# A nanobody against an archaeal TATA-box-binding protein

The starting design is a 113-residue nanobody that lies across a β-sheet and neighbouring loops of an archaeal TATA-box-binding protein. All three of its CDR loops make contact, as does part of its framework.

Target sequence: MKRINFRIENIVASANLGMELDLYTLGKKLANVEYEPEQFPGAILKLRNPRASLLLFKNGKIICTGCRTEKEVRKAINQAVAILRKAQKK

Starting nanobody: DVQLQASGGGSVQAGGSLRLSCVASQNILYMLAMGWYRQVPGSQRERVALIAKDDIDYAGSVEGRFTISRDNAKNSIYLQMNNLKPEDSAVYYCRAYRYDSYWGQGTQVTVSS

Folding the sequences together gives this model.
């Protein structure tokens, strides 16, 4: 019997950052964050490396899509946390 | 590139029900979110319902009457619309978010009193 090859096409992950997010301020400060609450109740953060999109909620819950490996998911979430903490320091 | 095909609109009397369908050209499991919007002539499109993983959000005007759902095997999302009112008359559009967002063609819903 021949080996069956497979490929992970996408990973959808969720996480809780353990902090509240000021979506209005994030959307104002960060060019890669889109926040239009009348059209979408969360903010969308776009990352390029890895290429991923993250849905951000005020309570600190996030949903990440676009990664193909767990390593990429970790990298994307870590980048998001760093970006968000920096933008909310003030 | 994501293509979306919405269907299921039609005419119904107030109190009636309709079910809208939206078929995606890519696996809907890859989407950050999907949902339904509606537009009456002369107004901006307004959000009706969104689904992101297990999180569902409804506009207040439809909560309790409309239900969004998905069928991964059919690569589709649905909007079950119950207890329809004349103010629900609009063109309904499905939308998908991945890295960018994409809109489907509209499907007309007309509710007569």
């Amino acid at each position: 019997m021949k080996r069956i090859n497979f490929r992970i096409e996408n990973i959808v992950a969720s996480a809780n950052l353990g902090m509240e997010l000021d979506l209005y301020t994030l959307g104002k400060k960060l060019a890669n964050v889109e926040y239009e609450p009348e059209q979408f109740p969360g903010a969308i953060l776009k990352l390029r490396n890895p290429r991923a999109s993250l849905l951000l909620f005020k309570n600190g819950k996030i949903i990440c899509t676009g990664c193909r490996t767990e390593k990429e998911v970790r990298k994307a979430i870590n980048q998001a946390v760093a970006i968000l903490r920096k933008a909310q320091k003030k | 590139d994501v293509q979306l095909q919405a269907s299921g609109g039609g005419s119904v009397q107030a109190g009636g029900s309709l079910r809208l369908s939206c078929v995606a050209s890519q696996n809907i499991l890859y989407m950050l979110a999907m949902g339904w919007y509606r537009q009456v002539p002369g107004s901006q499109r307004e959000r009706v319902a969104l689904i992101a993983k297990d999180d569902i959000d409804y506009a207040g005007s439809v909560e309790g009457r409309f239900t969004i759902s998905r069928d991964n095997a059919k690569n589709s999302i649905y909007l079950q619309m119950n207890n329809l009112k004349p103010e629900d008359s609009a063109v309904y559009y499905c939308r998908a978010y991945r890295y960018d967002s994409y809109w489907g063609q509209g499907t007309q819903v007309t509710v007569s009193s």

Numbering runs sequentially along each chain rather than following an antibody scheme. Structures and binding effects alike are computed, not measured. Each candidate carries substitutions in the nanobody and is compared with the working design, the best one so far.

## CDR3 and its surroundings

What does D57E + Y99I do? In CDR2, Asp57 rests on the target's Pro41, while CDR3's Tyr99 lies against target Lys46, Arg51 and Ala52 and hydrogen-bonds to the Leu47 backbone. The pair is predicted to be strongly deleterious. No reliable pose emerges, and neither substitution can be singled out.

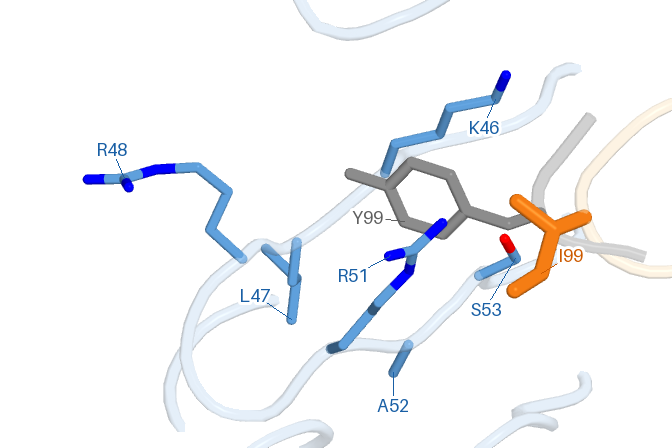
Y99I near target Lys46, Arg51 and Ala52, with the old side chain gray, the new one orange and target residues blue. Only one of the repeated predictions is pictured each time, with dashes for its possible hydrogen bonds; the text goes by what most predictions agree on, which may be fewer bonds.

Can lysine stand in for Tyr97, which sits against the target's Phe40 and Ile44? Y97K is predicted to be highly deleterious. The binding mode becomes uncertain, perhaps because a charged chain suits these greasy neighbours poorly.

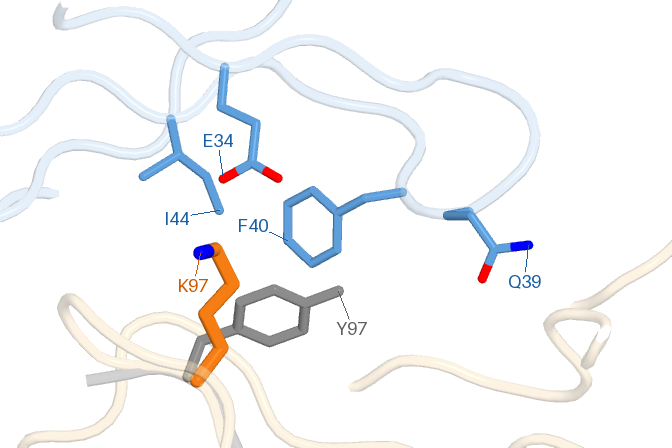
Y97K, laid onto the earlier design's pose, near target Glu34, Phe40 and Ile44.

How about R98N, where the arginine hydrogen-bonds through its backbone to target Ser53? The prediction is deleterious, with no dependable pose. Asparagine could make the same backbone bond, so the contacts leave this unexplained.

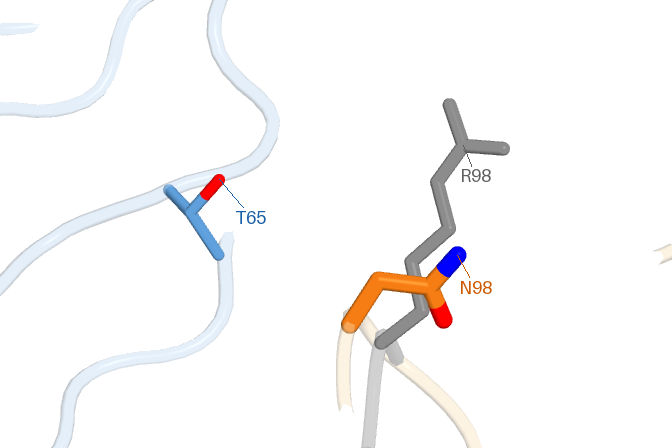
R98N beside target Thr65.

## CDR1 and the sheet

Does Y30I matter? Tyr30 leans on the target's Glu9 and Asn10, and its backbone bonds to target Thr65. The substitution is predicted to be neutral, and tyrosine stays. Isoleucine gives up Glu9 but keeps the other contacts, suggesting that the ring adds little.

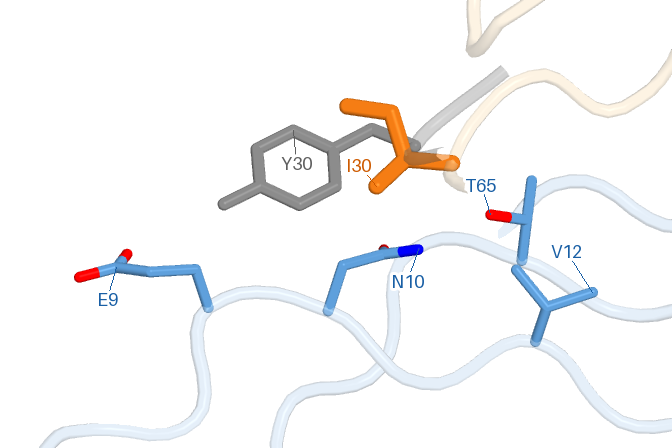
Y30I with target Glu9, Asn10 and Thr65.

What happens with L32F? Leu32 nestles among target Ser53, Leu54, Leu55, Ile63 and Thr65. A strongly deleterious effect is predicted, and the complex cannot be placed with confidence. The rigid ring may be too bulky for this spot.

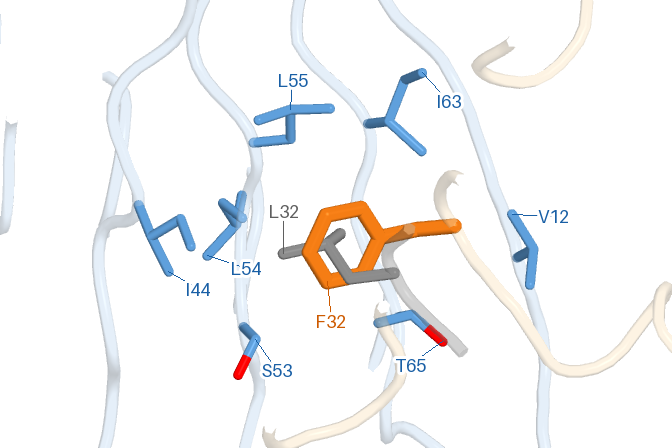
L32F among target Ser53, Leu55, Ile63 and Thr65.

Would Y99D suit a position whose tyrosine touches the target's positively charged Lys46 and Arg51? It is predicted to be highly deleterious. There is no trustworthy pose to inspect, but the site may need a broad packing surface more than an opposite charge.

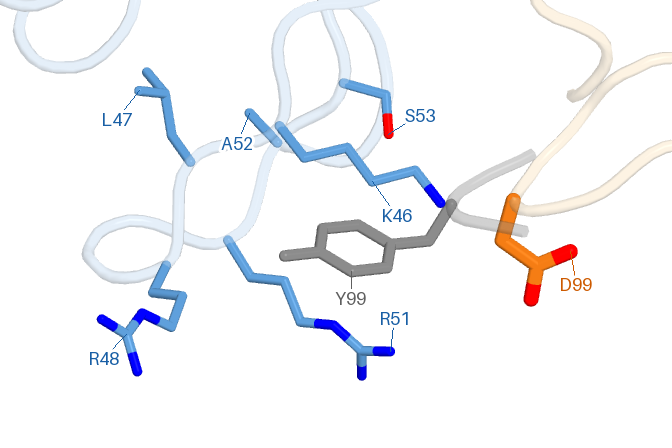
Y99D near target Lys46 and Arg51.

And A33F, where a small alanine meets the target's Phe40? This is predicted to be beneficial and joins the working design. Phe33 meets the same residue, probably with more surface. Nearby contacts shift too: the nanobody's Tyr97 leaves Phe40, and its Tyr99 reaches target Gly66.

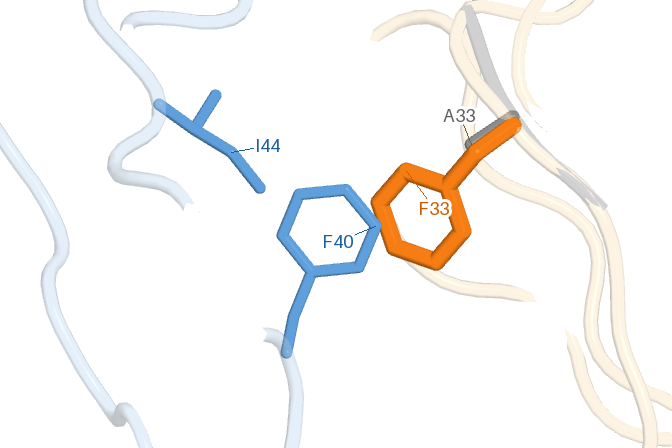
A33F beside target Phe40 and Ile44.

## The aromatic positions in CDR1 and CDR3

How does L32F + Y99F fare? Leu32 now also touches target Ile44, while Tyr99 lies on target Arg51 and Gly66 and bonds to the Gly66 backbone. Together they are predicted to be strongly deleterious, leaving no convincing pose. L32F is the likelier cause, given its earlier result.

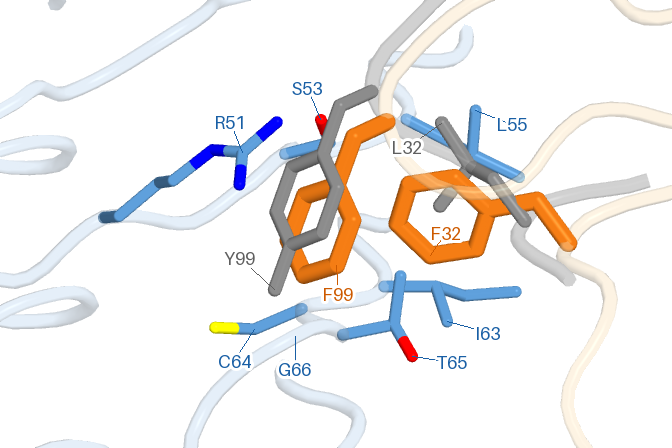
L32F + Y99F with target Arg51, Leu55, Ile63 and Gly66.

What about Y99F alone, which removes the hydroxyl from the ring beside target Arg51 and Gly66? It is predicted to be strongly beneficial and is carried forward. Phe99 loses the Gly66 hydrogen bond, keeps its backbone bond to target Lys46 and adds packing on Ala52. A plain ring may settle better without a polar tip to accommodate. This also points to L32F as the problem in the preceding pair.

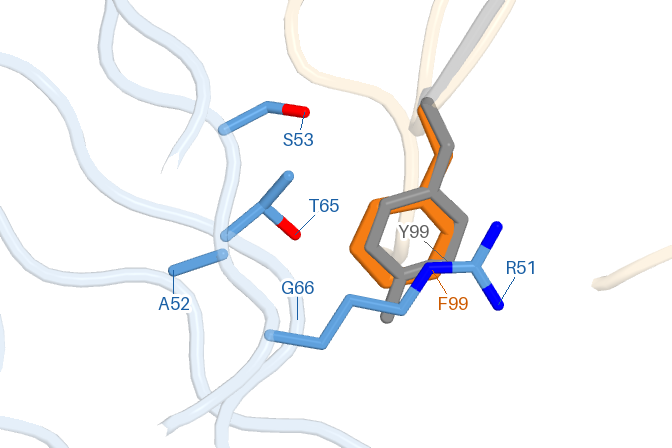
Y99F against target Arg51, Ala52 and Gly66.

Is there room for a hydroxyl on Phe33, which now contacts target Phe40 and Ile44? F33Y is predicted to be deleterious. Tyrosine holds Phe40 but loses Ile44, although the nanobody's Tyr97 gains a bond to target Glu34. The hydroxyl probably fits this nonpolar patch poorly.

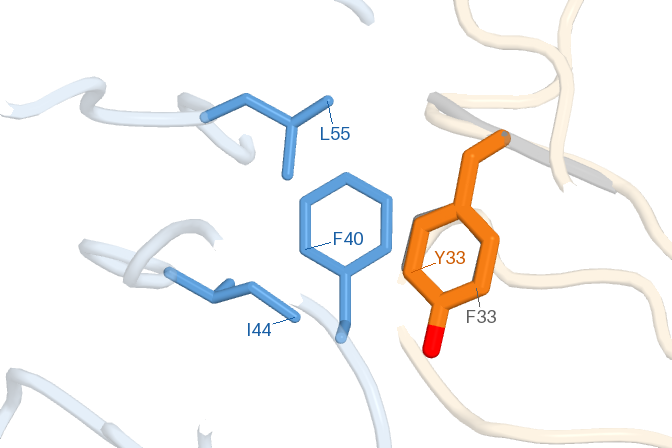
F33Y near target Phe40, Ile44 and Leu55.

What does F99W make of the surface Phe99 covers, at target Arg51, Ala52 and Gly66? The larger ring is predicted to be deleterious. It touches the same residues, so the cause is unclear, though the nanobody's Arg98 loses a hydrogen bond to target Asn10.

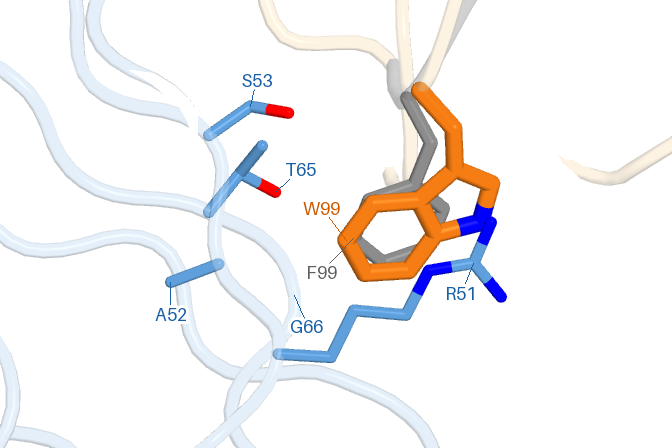
F99W against target Arg51, Ala52 and Gly66.

## Around CDR1 and CDR2

Could L32T serve where leucine spans target Ser53 to Leu55, Ile63 and Thr65? The predicted effect is strongly deleterious. Threonine hydrogen-bonds to Thr65 but packs only there and on Leu55, and the nanobody's Tyr30 and Arg98 lose their backbone bonds to the target. A polar contact apparently cannot replace leucine's hydrophobic reach.

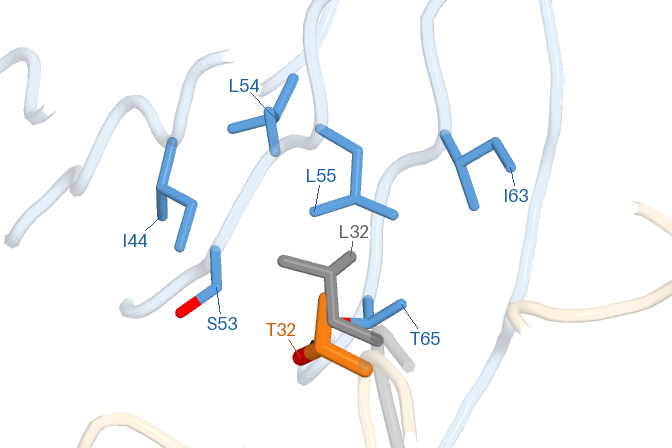
L32T among target Ser53, Leu55, Ile63 and Thr65.

What comes of Y30D + L50N? Tyr30 rests on target Glu9 and Asn10, and CDR2's Leu50 on target Phe40. The combination is predicted to be beneficial, and both enter the working design. Asp30 hydrogen-bonds to Asn10, while Asn50 stays against Phe40. The nanobody's Lys53 and Tyr97 also gain bonds to target Ser14 and Glu34, respectively. These polar contacts may help, but the credit cannot be divided between the substitutions.

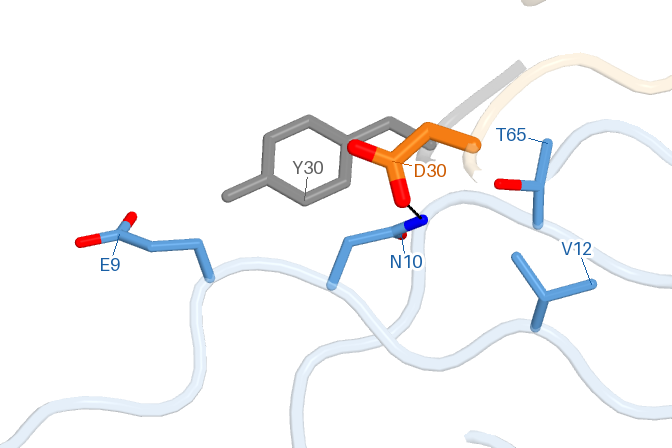
Y30D near target Glu9, Asn10 and Thr65.

How do the original tyrosines compare now, in D30Y + F99Y? Asp30 bonds to target Asn10, and Phe99 covers target Arg51, Ala52, Ser53 and Gly66. Restoring them is predicted to be highly deleterious. The side-chain bond to Asn10 disappears, and Tyr99 packs only on Arg51. That fits the earlier preference for Phe99, though position 30 may contribute.

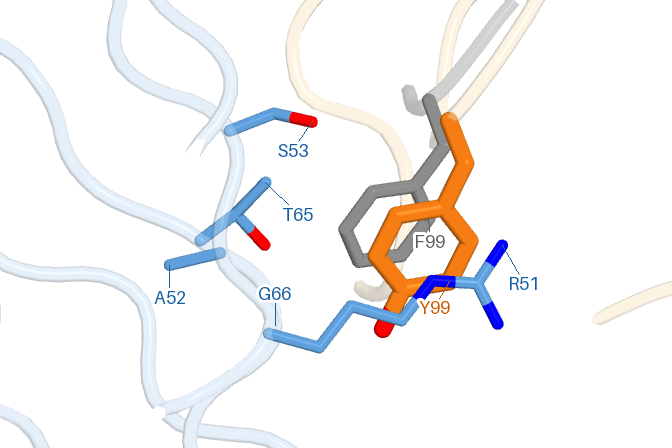
F99Y with target Arg51, Ala52, Ser53 and Gly66.

Can F33M replace the ring that lies on target Phe40? Methionine is predicted to be strongly deleterious. It still touches Phe40, but a flexible chain probably offers a poorer match than a flat aromatic face.

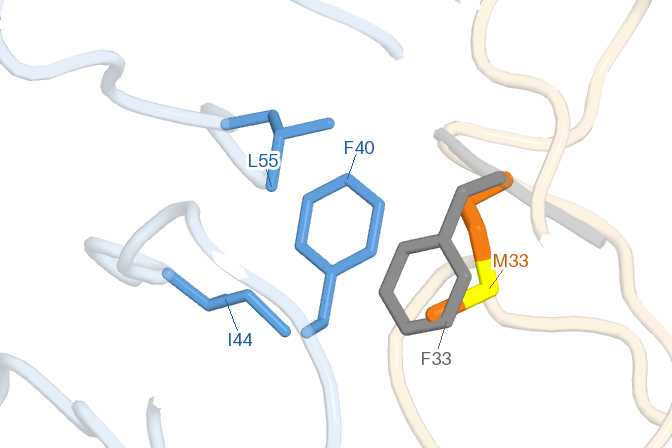
F33M near target Phe40, Ile44 and Leu55.

What follows from L32G, which removes the side chain set among target Ile44, Leu55, Ile63 and their neighbours? The prediction is highly deleterious. Glycine only grazes the sheet, and the nanobody's Asp30 loses its hold on target Asn10 and Thr65. Leucine seems to anchor this stretch of CDR1.

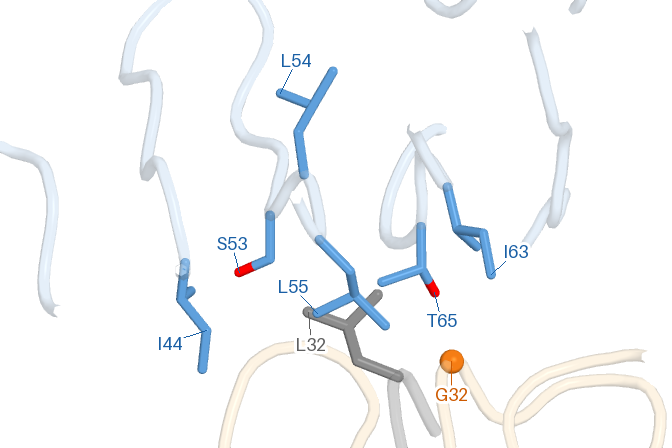
L32G over target Ile44, Leu55, Ile63 and Thr65.

How does D55Q affect CDR2, where Asp55 forms a salt bridge with target Lys61? It is predicted to be neutral, so aspartate remains. Glutamine packs on target Phe57 instead; either the bridge is worth little or the new contact offsets its loss.

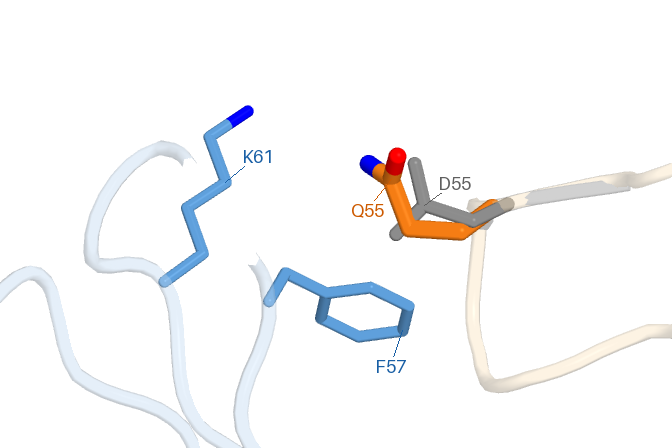
D55Q beside target Phe57 and Lys61.

Does F33L work in place of the phenylalanine against target Phe40? Here the predicted effect is strongly deleterious. Leucine keeps that contact, but the nanobody's Arg45, Lys53 and Tyr97 lose hydrogen bonds to the target. As with methionine, hydrophobicity alone appears insufficient.

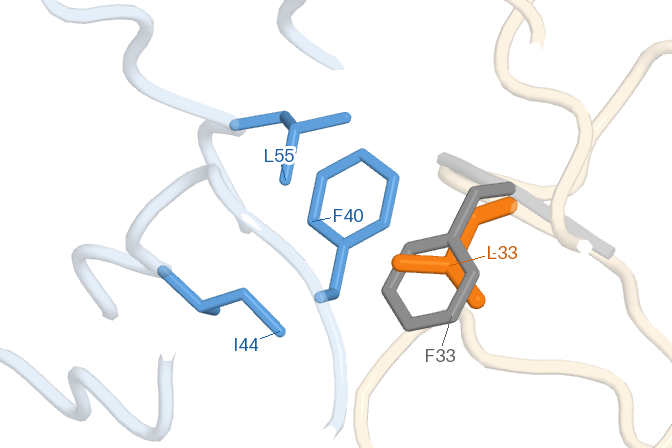
F33L near target Phe40, Ile44 and Leu55.

## What this target wants

The best design carries Y30D + A33F + L50N + Y99F. It has a confidently modelled interface and is predicted to bind far better than the starting nanobody.

Final sequence: DVQLQASGGGSVQAGGSLRLSCVASQNILDMLFMGWYRQVPGSQRERVANIAKDDIDYAGSVEGRFTISRDNAKNSIYLQMNNLKPEDSAVYYCRAYRFDSYWGQGTQVTVSS

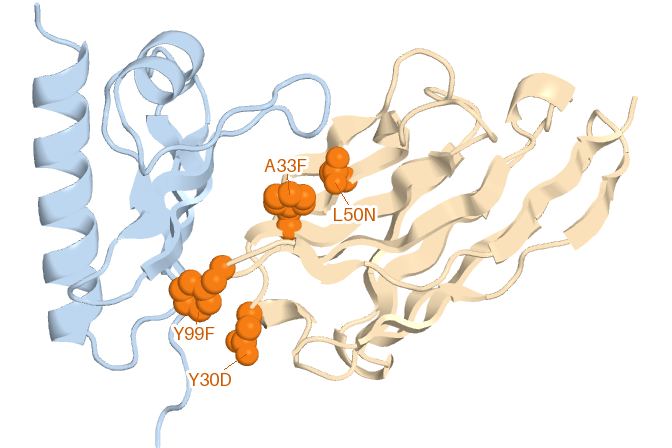
The final complex, with the target pale blue, the nanobody pale orange and side chains that differ from the start as orange spheres.

The predictions favor an interface built on the nanobody's positions 32, 33 and 99. Position 32 wants leucine on the sheet around target Leu55 and Ile63; phenylalanine, threonine and glycine are all poor replacements. Position 33 wants phenylalanine against target Phe40, ahead of alanine, tyrosine, methionine or leucine. Position 99 also wants phenylalanine, over target Arg51, Ala52 and Gly66, so avoid a hydroxyl, a larger ring or an acid there.

Tyr97 and Arg98 are worth keeping, although each faced only one alternative. Elsewhere the predictions allow more freedom: Asp30 and Asn50 are favored as a pair, position 30 also tolerates isoleucine, and position 55 can trade its salt bridge for a glutamine.